Q: A phenylalanine ends the target's chain, at the edge of the binding site. The target is an ArnR1-like winged helix-turn-helix domain-containing protein from a Candidatus Bathyarchaeota archaeon, possibly just one domain, and the binder is a nanobody, numbered sequentially.

Target: MERRDHLIIIAEILRIAKKGVKKTHLVYKANLNHALLEKYLEKLEKQGLISRNTESERKIQTTERGRQFVEKFLNLQAVIPF

Starting nanobody: QVQLQESGGGLVQAGGSLRLSCAASERSSGISIMGWFRQGPGKEREFAAAITRSDGDTYYADSVKGRFTISRDNDKNTVYLQMNSLKPDDTAVYYCAAIEFRWFDDGDPPTLNAYWGQGTQVTVSS

This is the structural model for those sequences.
Amino acid sequence: MERRDHLIIIAEILRIAKKGVKKTHLVYKANLNHALLEKYLEKLEKQGLISRNTESERKIQTTERGRQFVEKFLNLQAVIPF
Amino acid sequence: QVQLQESGGGLVQAGGSLRLSCAASERSSGISIMGWFRQGPGKEREFAAAITRSDGDTYYADSVKGRFTISRDNDKNTVYLQMNSLKPDDTAVYYCAAIEFRWFDDGDPPTLNAYWGQGTQVTVSS
Repeated sequence: MERRDHLIIIAEILRIAKKGVKKTHLVYKANLNHALLEKYLEKLEKQGLISRNTESERKIQTTERGRQFVEKFLNLQAVIPF
Repeated sequence: QVQLQESGGGLVQAGGSLRLSCAASERSSGISIMGWFRQGPGKEREFAAAITRSDGDTYYADSVKGRFTISRDNDKNTVYLQMNSLKPDDTAVYYCAAIEFRWFDDGDPPTLNAYWGQGTQVTVSS
């Protein structure tokens, strides 16, 4: 059962996917299972924070809006170490 | 819009205890983390303690670990900082802070905002 806060999981997914990543690598690096990761990705894609349709393959990539969210999160994390 | 109100500050002798409270002005399901910062005379503001809403995990600066305890009430709208074994170096303005994270199933992008209280003075005399 995943116990991390949604904020932490979202920030980690978006950070890992900045330069594009395959879903299998994202599962591993974010320490999620495939079903749970897919639920996050569906929401994030609908909300415009990731894209799954890159030119050359099925990479998951953080959008500009997603990068702006990560920047805001990191600024807060620099002040509150959670 | 979240507003934070601190209370419980005051003057105490070294070795004493104080309990700070911080109440959010409205019940907000989006507040994910609440905590305390402090700023001593001539010093930069520094982190003291924080608690998460979801699982109640706590975080402490090394300088207060073992002496300060952060906790929250049942509705997670108020947090407390129990400060024991106070030292003159703990003299500071203590600020409450909250991180609001809203992420819903409505297609809107998530939002992440920080709110700060106005601070409460804690003075520890020797």

How do they meet?

A: The nanobody's CDR3 lies across the target's helices, while its framework, CDR1 and CDR2 meet the tail ending in F82. CDR2 also reaches target D5. Every structure here is modelled, and every effect on binding is a computational judgment of that model rather than a measurement.

Q: What does P110R+N113R do in the nanobody's CDR3?

A: It is predicted to impair binding severely, and the model cannot place the mutant reliably. Originally, P110 rests against target L49 and F69, and N113 hydrogen-bonds to target K72. Arginines plausibly suit neither a greasy patch nor a neighbouring positive charge.

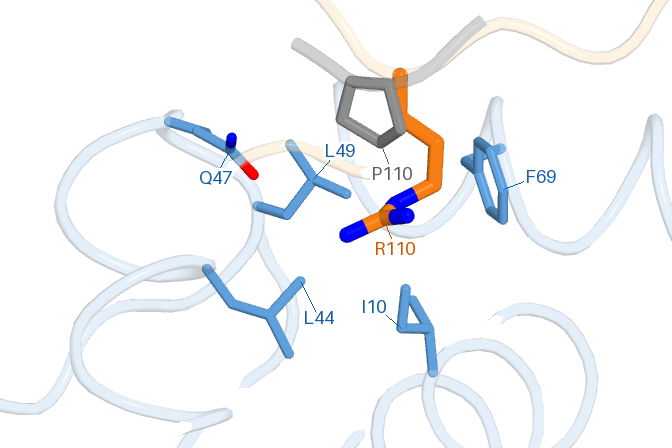
P110R, overlaid on the earlier design's pose near L49 and F69, with the old side chain gray, the new one orange and target residues blue. In every panel, a dashed line is a polar contact in that particular model; some don't hold up in repeat predictions, and the text doesn't count them.

Q: What about S32H+F104G+D108G?

A: Computed binding is essentially unchanged, so the starting design stays. In CDR1, H32 hydrogen-bonds to target D5 and leans on L7, both of which serine only grazes. G104 keeps its backbone bond to target Q47, but G108 loses one, and the binder's F101 and W103 leave target H6. Gains and losses may cancel.

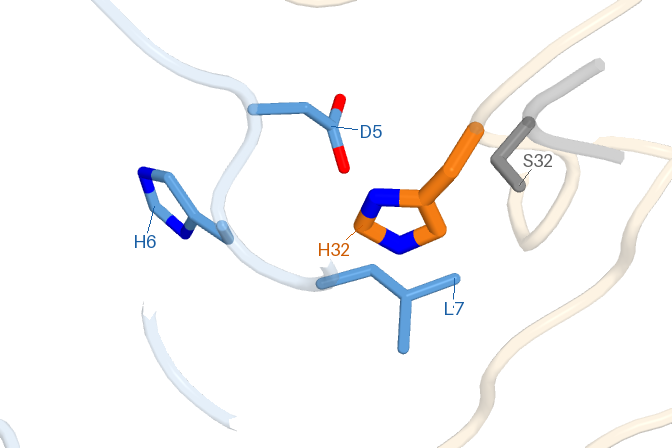
S32H beside target D5, H6 and L7.

Q: And I99T+D105V, both in CDR3?

A: Computed binding drops sharply, with no dependable pose. I99 normally sits among target L76, I80 and F82, and D105 forms a salt bridge with target K43. Putting a polar group in that hydrophobic cluster and removing the charge pair could each be costly.

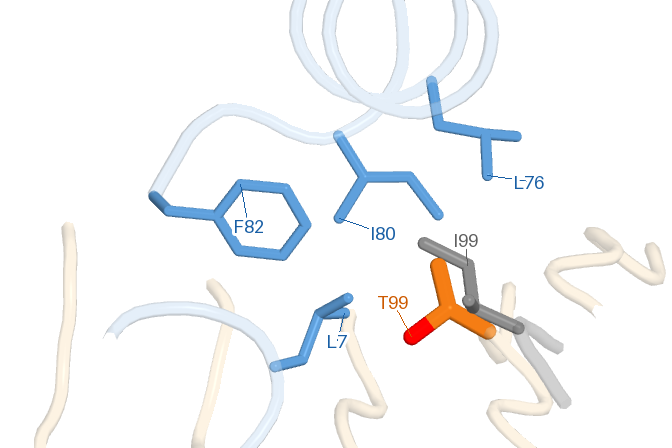
I99T with target L7, L76, I80 and F82.

Q: How does S32H+F104G+A114L fare?

A: This mutant is predicted to bind far more tightly and becomes the best design so far. H32 again engages target D5 and L7, and G104 keeps its backbone bond. In CDR3, L114 settles against target L76, which alanine hardly reaches. The earlier mutant with S32H and F104G makes no headway, suggesting that the added hydrophobic contact matters, though that mutant also carries D108G.

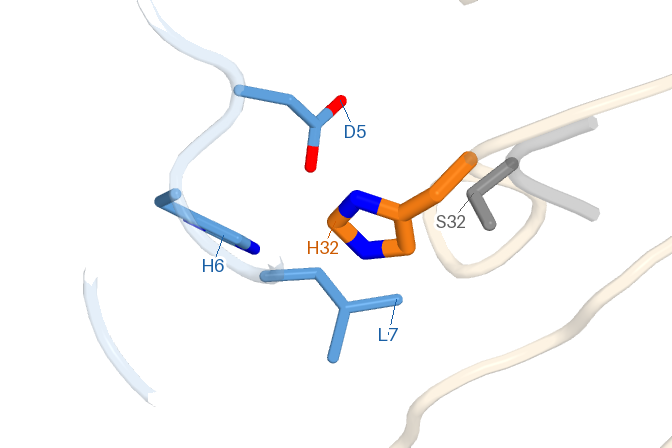
S32H next to target D5, H6 and L7.

Q: What follows from G104F+L114D on that design?

A: The pair is predicted to diminish binding and is dropped. With F104 restored, contacts with target H6 return. D114 gains a salt bridge to target K72 but puts a charge against L76, and the binder's L112 and S54 lose their hydrogen bonds to target K72 and D5. The new charge pair apparently does not cover these costs.

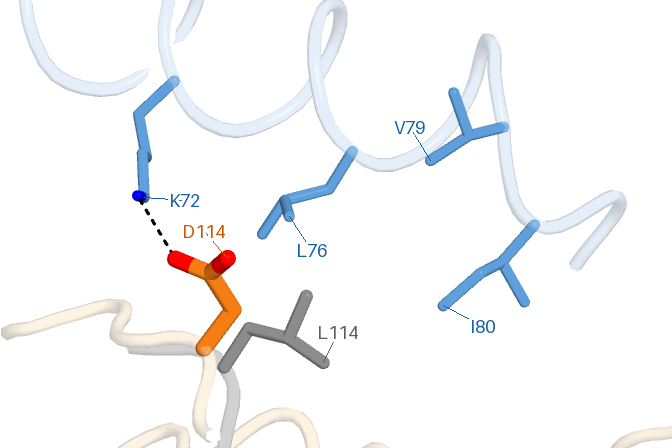
L114D among target K72, L76, V79 and I80.

Q: What is the effect of T52I+D108G?

A: Computed binding goes up, making this the best design so far. In CDR2, I52 lies against target D5, whereas threonine has no lasting contact. G108 only brushes target Q47 and R65, and the binder's L114 now reaches target I80 too. The extra packing may explain the gain, or glycine may let CDR3 settle better.

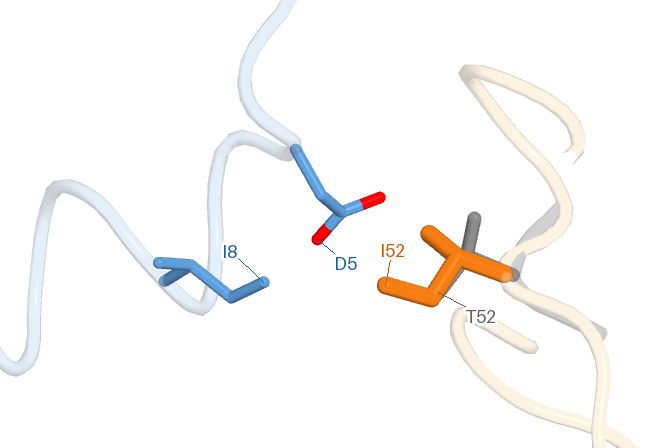
T52I near target D5 and I8.

Q: What about Y59R+P109I+L114R?

A: It is predicted to bind far more weakly and is set aside. In CDR2, R59 keeps tyrosine's contact with target F82 and adds P81, while I109 meets target R65 as proline does. R114 retains only L76 of the target's L76, V79 and I80, a nonpolar patch that probably disfavours a charge.

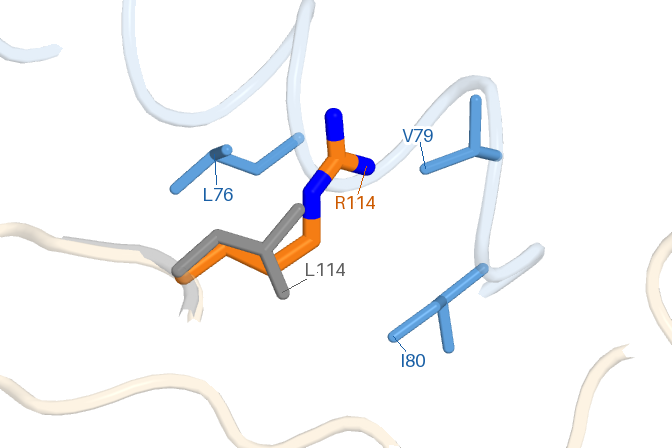
L114R facing target L76, V79 and I80.

Q: And I33P+S54V+L114W?

A: Computed binding falls steeply, so none is kept. V54 lacks the hydroxyl that bonds serine to target D5 and loses touch with the target. P33 still meets target F82, and W114 covers the same residues as leucine. The lost bond is one candidate cause, though proline could strain CDR1 and tryptophan could crowd its patch.

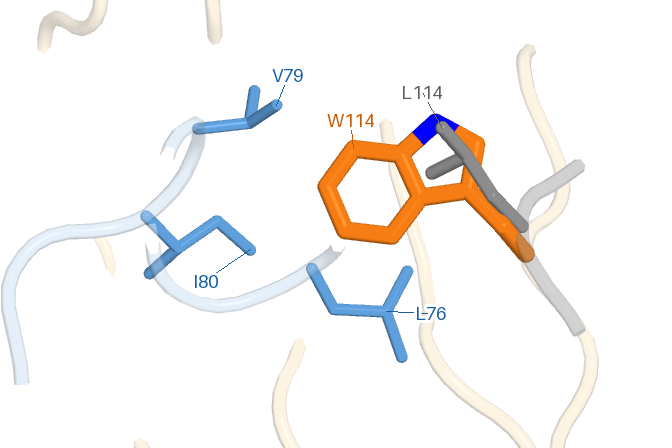
L114W against target L76, V79 and I80.

Q: How does A50W+W103L come out?

A: These substitutions are predicted to impair binding greatly and are discarded. In CDR2, W50 presses on target I80, P81 and F82, where alanine makes little contact, but the binder's Y59 loses F82 and S54 loses its bond to D5. L103 touches target I10, K43, L44 and Q47, as tryptophan does. Bulk at 50 may displace its neighbours, while leucine may underfill the space at 103.

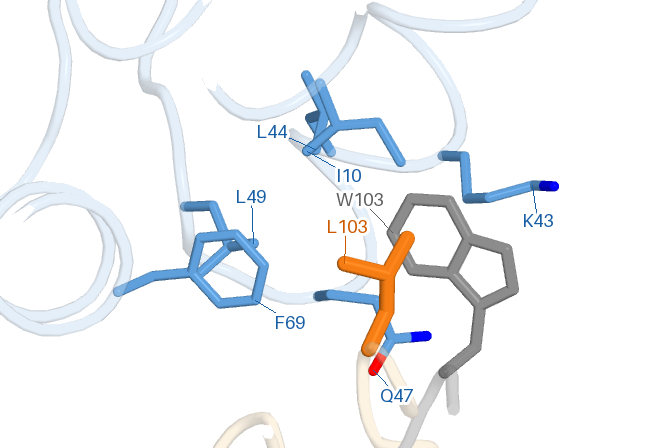
W103L amid target I10, K43, L44 and Q47.

Q: What does I33V+Y59W+G108F give?

A: Weaker binding is predicted, and the best design so far stands. V33 and W59 both keep contact with target F82, and F108 merely skims target Q47. The contacts change too little to explain the decline.

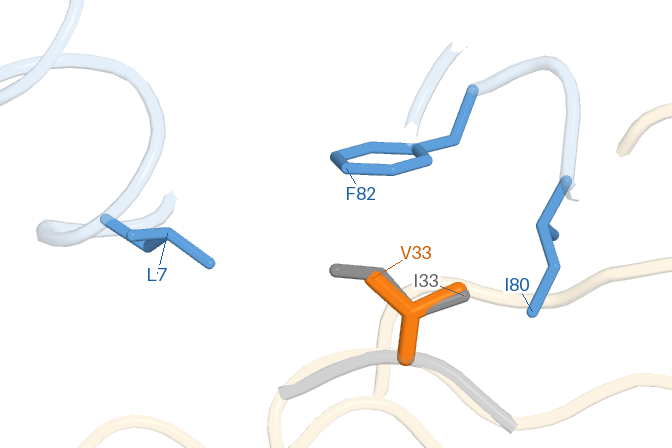
I33V with target L7, I80 and F82.

Q: What happens with G30N+L114A?

A: Computed binding goes down, so neither is adopted. Position 30, in CDR1, has no stable target contact as glycine or asparagine. A114 gives up leucine's hold on target L76, V79 and I80, leaving only a faint touch on L76. That is the likelier cause, and it fits the earlier gain when leucine arrives.

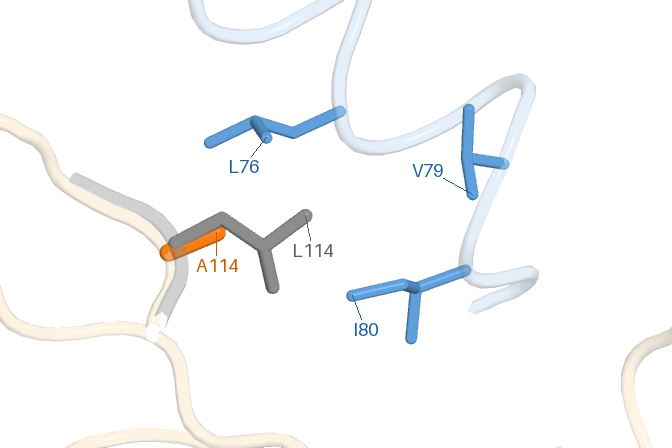
L114A opposite target L76, V79 and I80.

Q: And Y59L+G104N+G108S?

A: The mutant is predicted to bind more weakly and is not kept. L59 touches target P81 instead of F82, and the binder's L114 slips off target I80. N104 and S108 contact much what the glycines do, so the looser grip on the target's tail seems more relevant.

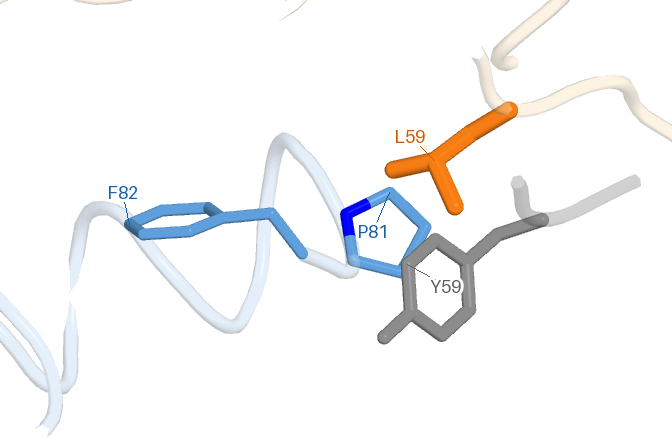
Y59L beside target P81 and F82.

Q: What about Y59M+N113Y?

A: This pair is predicted to diminish binding and is left behind. M59 still reaches target F82, but Y113 loses asparagine's hydrogen bond to target K72 and finds no replacement. Its neighbour L114 also loses target I80. A small polar side chain seems to suit 113, although methionine may share the blame.

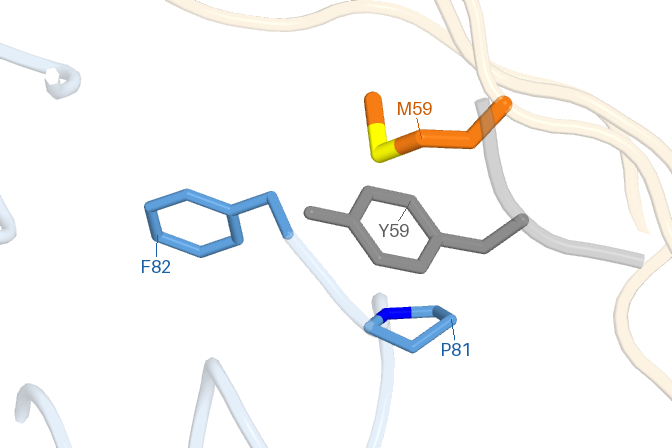
Y59M near target P81 and F82.

Q: How does Y59P+F101V+G104Q do?

A: It is predicted to impair binding heavily and is rejected. In CDR3, F101 spans target L7, I10 and F69, whereas valine reaches only L7. P59 loses target F82, and the binder's W103 loses target L44. Q104 preserves the backbone bond to Q47, so the damage probably comes from removing two aromatic rings.

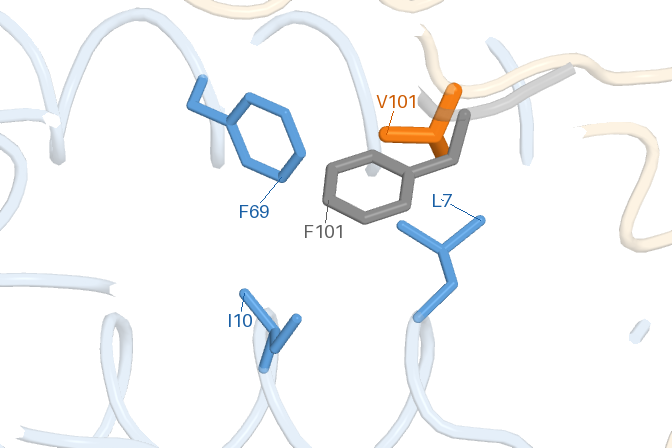
F101V with target L7, I10 and F69.

Q: What does D55Y+P110Y change?

A: Computed binding holds about level, and the best design so far is retained. In CDR2, Y55 lies along target R3 and R4, which aspartate only grazes. Y110 keeps target L49 and F69 and adds Q47, while the binder's P109 loses target R65. Position 110 seems to tolerate an uncharged ring, but the added contacts bring no clear gain.

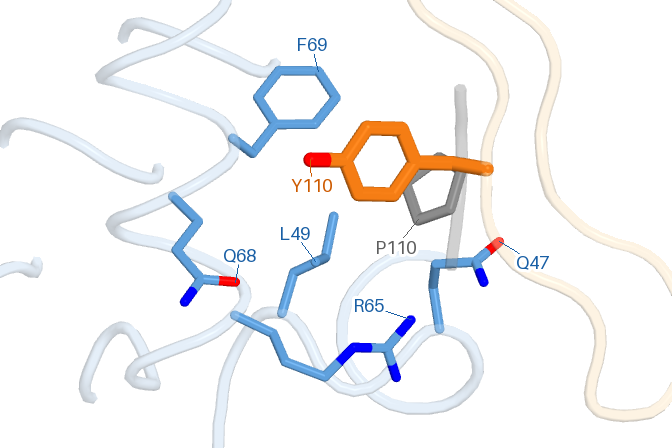
P110Y near target Q47, L49 and F69.

Q: And I33L+W103V?

A: Much weaker binding is predicted, so both are dropped. V103 loses target K43 and L44, meeting L49 and F69 instead, and L33 trades target F82 for I80. The binder's H32, I52 and S54 all lose contacts with target D5. A smaller residue at 103 again accompanies a large decline, though again with another substitution present.

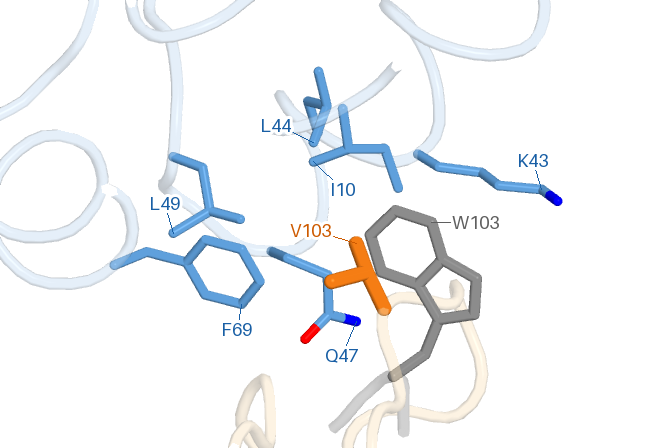
W103V among target I10, K43, L44, Q47, L49 and F69.

Q: What comes of I99F+P109K?

A: Computed binding declines, and neither is carried forward. F99 gains target L7 and F73 but loses I80, while the binder's L112 loses target L76, hinting that the ring crowds this cluster. K109 still touches target R65, where like charges may repel.

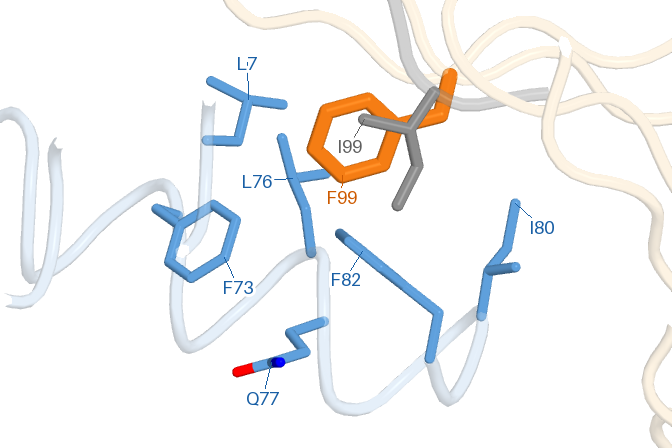
I99F with target L7, F73, L76, I80 and F82.

Q: Which design is best overall?

A: The one carrying S32H+T52I+F104G+D108G+A114L, which has a confidently modelled interface and is predicted to bind far more tightly than the start.

Its sequence: QVQLQESGGGLVQAGGSLRLSCAASERSSGIHIMGWFRQGPGKEREFAAAIIRSDGDTYYADSVKGRFTISRDNDKNTVYLQMNSLKPDDTAVYYCAAIEFRWGDDGGPPTLNLYWGQGTQVTVSS

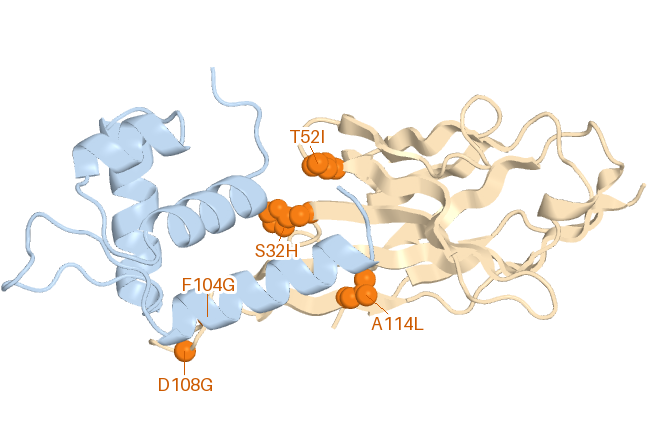
The final complex, with the target pale blue, the binder pale orange and side chains that differ from the start as orange spheres.

Q: What does this target want from a binder?

A: The predictions favor a hydrophobic CDR3 fitted closely to the helices. That means isoleucine at 99 for target L76, I80 and F82, large aromatics at 101 and 103 around target I10, and leucine at 114 for target L76, V79 and I80. L112, never varied, spans target L7, F69, K72, F73 and L76, and an uncharged ring suits 110.

Around that core, the favored design holds target D5 with H32, I52 and S54, F82 with I33 and Y59, and K72 with N113. Position 104 bonds to target Q47 through its backbone, so glycine suffices.

The predictions argue against charge at 114, smaller side chains at 101 or 103, extra bulk at 50 or 99, and losing the hydrogen bonds at 54 and 113. Because every mutant combines substitutions, each of these preferences is an inference.